# Side-chain recognition between a nanobody and a RelE/ParE family toxin

The target is a RelE/ParE family toxin of a type II toxin-antitoxin system from the Terrabacteria group.

Target sequence: MLPKQSSIRYTPAAVDDLDEIFSYISKDNVEQAEKMLDKLDEKIRNIADFPNIGSVLSEDDYNLIQRGYRFIVVSPYLVFYRITLEGIIIYRILHGRRDYLRDLFEMN

Starting nanobody (VHH) sequence: QLQLVESGGGLVQAGGSMRLSCAASGTVYLGYMGWHRQAPGKQRELVAKIEGGKISYDDSVKGRFTISRDNTKNTVYLQMNSLKVEDTAVYYCAAEPITEPGVFYWGQGTQVTVSS

Structure prediction before any mutation:
Amino acid sequence: MLPKQSSIRYTPAAVDDLDEIFSYISKDNVEQAEKMLDKLDEKIRNIADFPNIGSVLSEDDYNLIQRGYRFIVVSPYLVFYRITLEGIIIYRILHGRRDYLRDLFEMN
Amino acid sequence: QLQLVESGGGLVQAGGSMRLSCAASGTVYLGYMGWHRQAPGKQRELVAKIEGGKISYDDSVKGRFTISRDNTKNTVYLQMNSLKVEDTAVYYCAAEPITEPGVFYWGQGTQVTVSS
């Protein structure tokens, strides 16, 4: 039985976030960097099967919920995504201890 | 656009060894990296792969071939030992970047010829 799929796309910022994560971890341990990116890839691909699995950004902001903004946790990172009619867009992947509100809404 | 360039092929005696390399352009993490081969008149077949960090081999090459990678150089290797005449084929590198799910890239291929 073939799995159900939706397309997954990464914004340029999310691609940069992945590269930064790999570079940061690989300074100490390349194998750990590989494991982290493989884990991120696995969890992100699962969003295609279960788009609503992530948490909403704010329960009080009906507009964000209706526009499909959500996130999942792949410790220690948060993966921010949006559900659209064309599929899933991964727009940022940020460390959970950062000021992600600033990074989410500003160029980094 | 990802480009893959294979190298290391050539002529080798049966029982010998050879190492293939495949260099990928760019810095994008490759979740799938693999070697395939196509002998004259046959379909292209998987030889070895790294997918999601897991390594697997076709049964015909287990114990003789070793796949490895260096993700700091976006390069995958195939060490081929105890080569047999039936290993003669064009060997192709394949990769899928994690940021482009479902998009596979292929190299031009490198000829490996094993003589008796």

Residues are numbered sequentially along each chain, with no antibody numbering scheme. Every structure and binding outcome here is computed, and none has been measured.

The site combines a helical surface with a strand. On the helical part, binder Tyr29 in CDR1 and Ile98 in CDR3 meet a mixture of nonpolar and acidic residues, including target Phe22, Glu34, Leu37, Asp38 and Asp41. Binder Thr99 and Pro101 extend the CDR3 contact to the strand, at target Tyr10 and Ile8. Binder Gly53, Arg69, Asn71 and Glu96 supply polar links.

Each step edits the binder and is compared with the parent, the best design up to that point.

## 1. Threonine 99 to phenylalanine

The computed result for threonine 99 to phenylalanine is much weaker binding. In the parent, Thr99 rests against target Tyr10 and Val15, whereas the variant cannot be placed reliably on the target. Phenylalanine suits such neighbours chemically, so its large ring probably asks for more room than they leave. Thr99 stays.

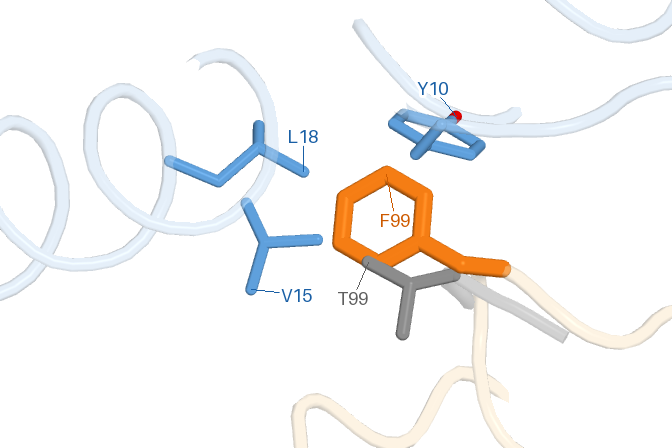
Threonine 99 (gray) to phenylalanine (orange), laid onto the parent's pose, with target Tyr10, Val15 and Leu18 in blue. In every panel, a dashed line is a polar contact in that particular model; the text goes by what most predictions agree on, which may be fewer bonds.

## 2. Tyrosine 29 to valine

With tyrosine 29 changed to valine, the predicted grip on the target is far looser. Tyr29 lies against target Phe22, Glu34, Leu37 and Asp38, and forms hydrogen bonds with Asp38 and the Glu34 backbone. Valine is short and has no polar side-chain group, so it presumably gives up both reach and hydrogen bonding. No dependable complex emerges, and the parent stands.

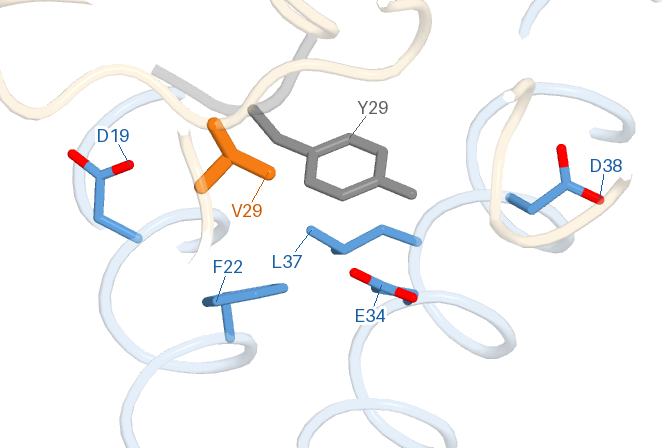
Tyrosine 29 to valine, with target Asp19, Phe22, Glu34, Leu37 and Asp38.

## 3. Tyrosine 29 to arginine

Consider tyrosine 29 to arginine, which is predicted to hurt binding severely. A positive side chain might seem a match for target Glu34 and Asp38, yet the variant's binding mode is uncertain. Charge on a flexible chain apparently cannot replace a rigid ring set against target Phe22 and Leu37. The edit is dropped.

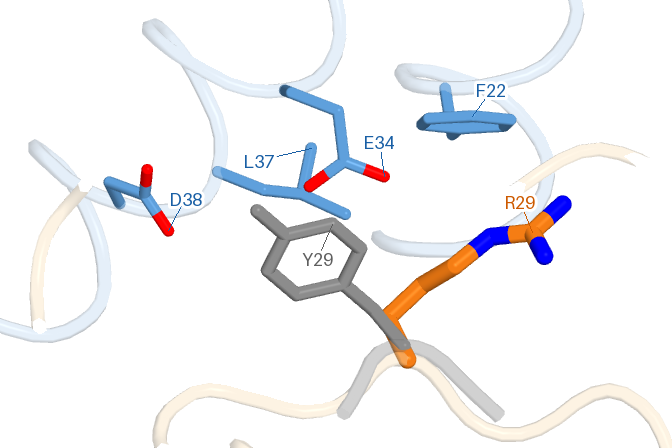
Tyrosine 29 to arginine, with target Phe22, Glu34, Leu37 and Asp38.

## 4. Tyrosine 29 to leucine

Tyrosine 29 to leucine is expected to strongly disfavor complex formation. Leucine could in principle meet target Phe22 and Leu37, but its side chain cannot hydrogen-bond to Glu34 or Asp38. The lack of a convincing bound structure suggests that hydrophobicity alone is insufficient here. Tyr29 is retained.

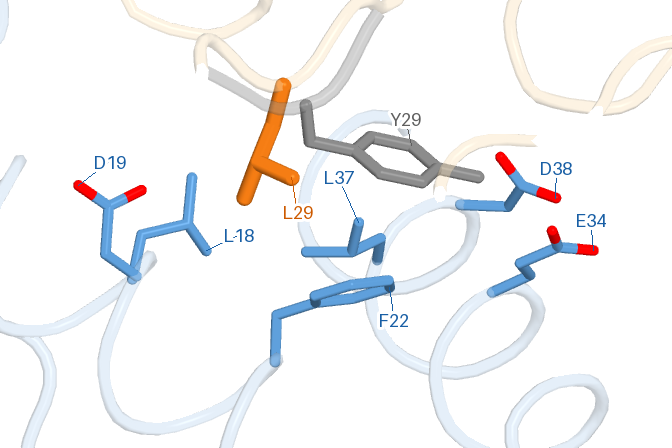
Tyrosine 29 to leucine, with target Leu18, Asp19, Phe22, Glu34, Leu37 and Asp38.

## 5. Isoleucine 98 to leucine

The change from isoleucine 98 to leucine greatly hurts modelled binding. Ile98 sits against target Leu37 and Asp41, while the leucine variant has no well-defined placement. The two residues are isomers, but isoleucine branches at the beta carbon, next to the backbone, and leucine one carbon farther out. Shape is therefore the likely issue, and Ile98 stays.

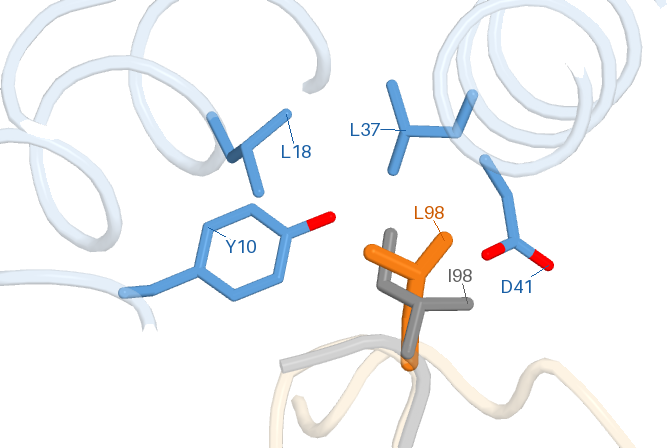
Isoleucine 98 to leucine, with target Tyr10, Leu18, Leu37 and Asp41.

## 6. Tyrosine 29 to glycine

For tyrosine 29 to glycine, computation gives much weaker binding. The edit deletes the side chain that covers target Phe22 and Leu37 and engages Glu34 and Asp38, and it may also make CDR1 more flexible. No trustworthy complex results, so the parent is unchanged.

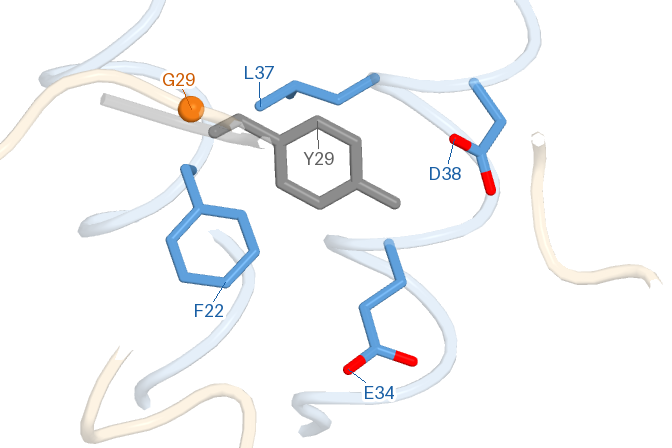
Tyrosine 29 to glycine, laid onto the parent's pose, with target Phe22, Glu34, Leu37 and Asp38.

## 7. Proline 101 to valine

The proline 101 to valine variant has a tighter predicted grip than its parent. Pro101 touches target Ile8, and valine keeps that contact while also reaching target Arg45. Although arginine ends in a charge, its hydrocarbon stem offers a surface for nonpolar packing. This added contact may explain the gain, though releasing proline's backbone constraint could also contribute. Val101 is carried forward.

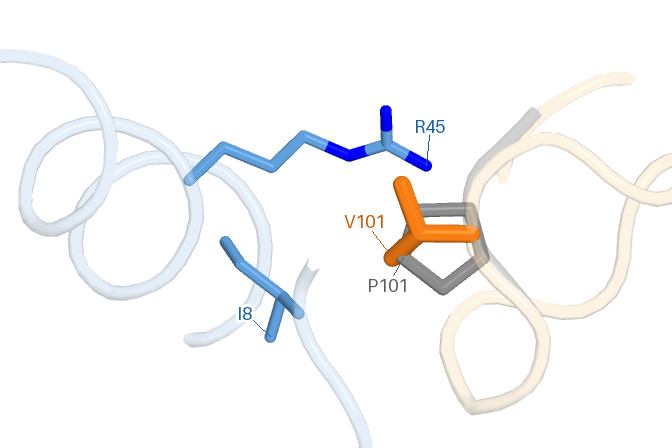
Proline 101 to valine, with target Ile8 and Arg45.

## 8. Isoleucine 98 to valine

Consider isoleucine 98 to valine, which is predicted to hurt binding badly. In the current parent, Ile98 contacts target Leu18 as well as Leu37 and Asp41. Valine preserves the beta branch but is a carbon shorter, and the variant finds no reliable seat. Together with step 5, this suggests that both branching and length matter. The parent keeps Ile98.

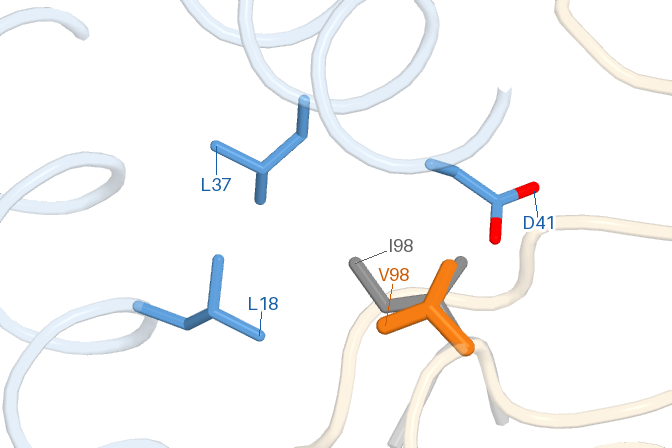
Isoleucine 98 to valine, with target Leu18, Leu37 and Asp41.

## 9. Tyrosine 29 to glycine, with Val101 present

Tyrosine 29 to glycine, now made in the Val101 parent, is again expected to strongly disfavor the complex. Tyr29 makes the same contacts with target Phe22, Glu34, Leu37 and Asp38 as before, and without it the bound arrangement is unresolved. The gain in CDR3 evidently cannot cover this loss in CDR1, and the edit is discarded.

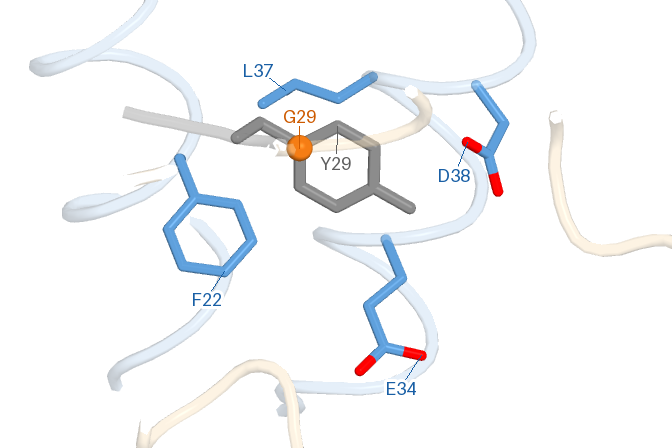
Tyrosine 29 to glycine, laid onto the Val101 parent's pose, with target Phe22, Glu34, Leu37 and Asp38.

## 10. Tyrosine 29 to histidine

Changing tyrosine 29 to histidine sharply reduces predicted binding. Histidine is aromatic and can form hydrogen bonds, yet it yields no credible complex. Its smaller, more polar ring probably cannot lie on target Phe22 and Leu37 while also reaching tyrosine's polar partners, target Glu34 and Asp38. Tyr29 remains.

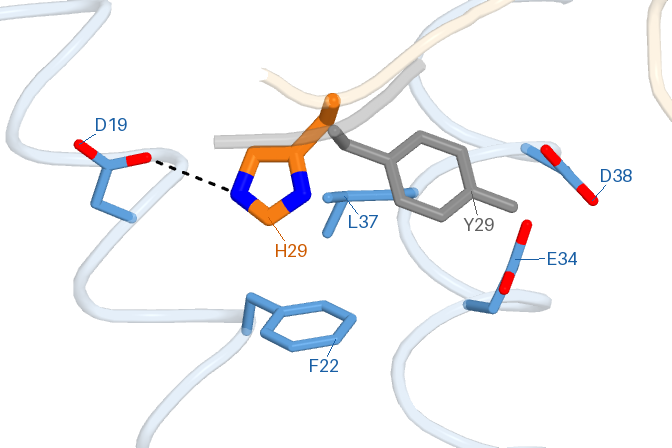
Tyrosine 29 to histidine, with target Asp19, Phe22, Glu34, Leu37 and Asp38.

## 11. Threonine 99 to valine

The computed result for threonine 99 to valine is tighter binding. Both residues rest on target Tyr10 and Val15, so the contacts alone do not explain the difference. Valine has nearly the shape of threonine, with a methyl in place of the hydroxyl. It plausibly fits the same space without the cost of stripping water from a polar group. Val99 joins Val101 in the parent.

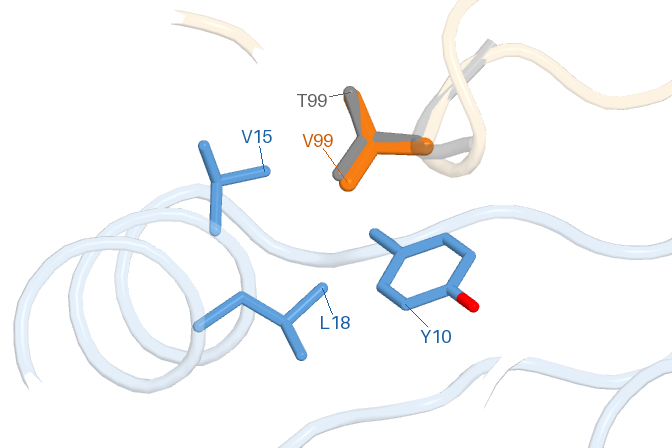
Threonine 99 to valine, with target Tyr10, Val15 and Leu18.

## 12. Valine 99 to isoleucine

With valine 99 changed to isoleucine, the modelled grip is looser. Isoleucine meets the same target residues, Tyr10 and Val15, and its extra carbon gains no new partner. Read alongside the larger loss with phenylalanine, this points to a space that suits a small side chain. Val99 is kept.

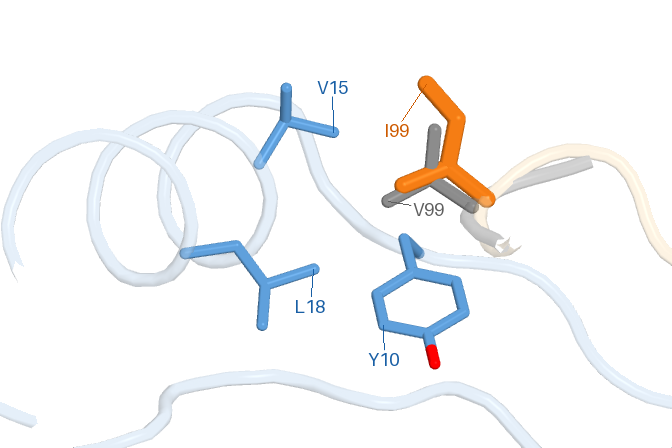
Valine 99 to isoleucine, with target Tyr10, Val15 and Leu18.

## 13. Glycine 53 to lysine

Take glycine 53 to lysine, which is predicted to hurt binding greatly. Gly53, in CDR2, hydrogen-bonds to target Asp38 through its backbone. Lysine offers a complementary charge, but the variant cannot be positioned with any certainty. A long side chain may obstruct the close backbone approach, or the loop may need a conformation that glycine adopts more easily. Gly53 stays.

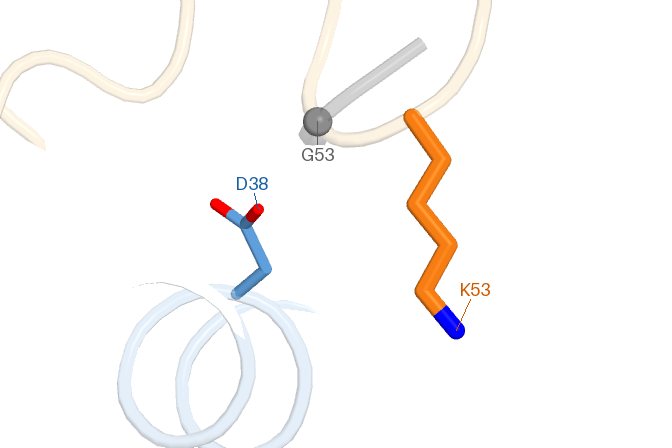
Glycine 53 to lysine, with target Asp38.

## 14. Glycine 31 to arginine

Glycine 31 to arginine is expected to favor complex formation. Gly31, in CDR1, only grazes target Asp38. Arginine extends along target Asp41 and Arg45 and forms a salt bridge with Asp41. It also brings its positive charge near that of Arg45, but the new packing and ion pair appear to outweigh the repulsion. Arg31 is carried forward.

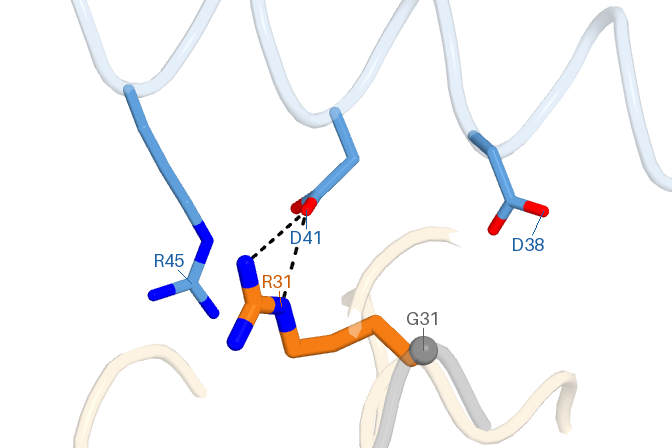
Glycine 31 to arginine, with target Asp38, Asp41 and Arg45.

## 15. Arginine 31 to aspartate

The change from arginine 31 to aspartate severely hurts predicted binding. Reversing the charge could relieve repulsion from target Arg45, but it forfeits the salt bridge and would put a short acidic group near target Asp38 and Asp41. With no reliable structure for this complex, that mismatch remains an inference. The parent keeps Arg31.

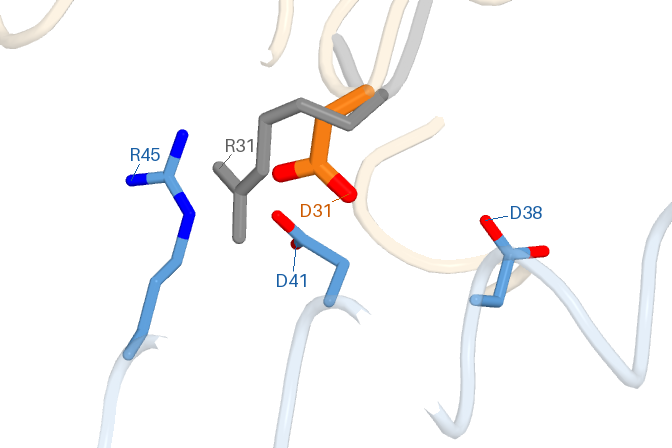
Arginine 31 to aspartate, laid onto the parent's pose, with target Asp38, Asp41 and Arg45.

## 16. Arginine 31 to glutamine

For arginine 31 to glutamine, computation gives much weaker binding. Glutamine still lies against target Asp41 and Arg45, but being neutral it loses both the salt bridge and the like-charge encounter. Since the packing partners persist, the ion pair with Asp41 is probably arginine's main contribution. Arg31 is retained.

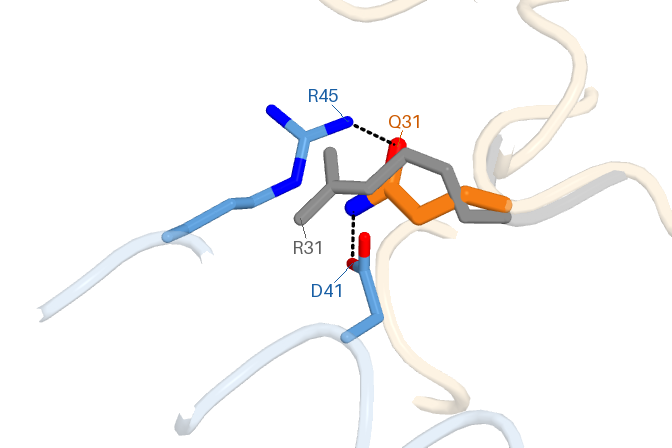
Arginine 31 to glutamine, with target Asp41 and Arg45.

## The resulting design and what the target wants

The best design in the series is that of step 14, which combines proline 101 to valine, threonine 99 to valine and glycine 31 to arginine. It is predicted to bind far better than the start, and its interface is modelled with confidence.

Final sequence: QLQLVESGGGLVQAGGSMRLSCAASGTVYLRYMGWHRQAPGKQRELVAKIEGGKISYDDSVKGRFTISRDNTKNTVYLQMNSLKVEDTAVYYCAAEPIVEVGVFYWGQGTQVTVSS

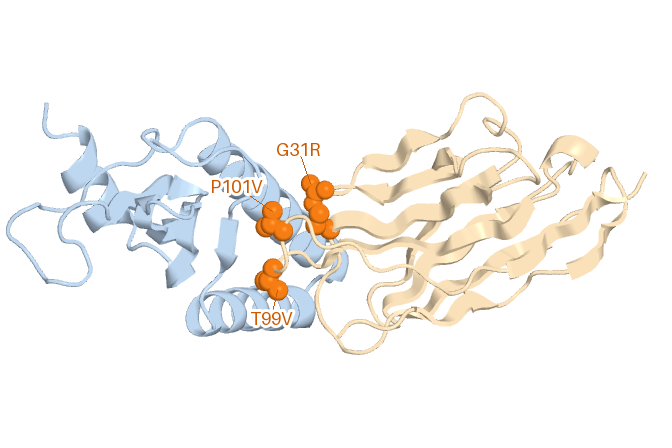
The whole final complex, with the target pale blue, the binder pale orange, and binder Arg31, Val99 and Val101 as orange spheres.

On the acidic helical face, the predictions favor tyrosine at binder position 29, combining ring packing with hydrogen bonds, and a long, positive side chain at 31 to pair with target Asp41. They favor glycine at 53, whose backbone bonds to target Asp38. Binder Arg69 and Glu96 form salt bridges with target Asp38 and Arg45 respectively, and binder Asn71 hydrogen-bonds to target Glu34, although no step tests these links.

In CDR3, the predictions favor beta-branched nonpolar residues of closely matched size: isoleucine at 98 against target Leu18, Leu37 and Asp41, valine at 99 against target Tyr10 and Val15, and valine at 101 against target Ile8 and Arg45. They argue against replacing binder Tyr29, reshaping or shortening Ile98, enlarging Val99, putting lysine at 53, or exchanging Arg31 for a neutral or acidic residue.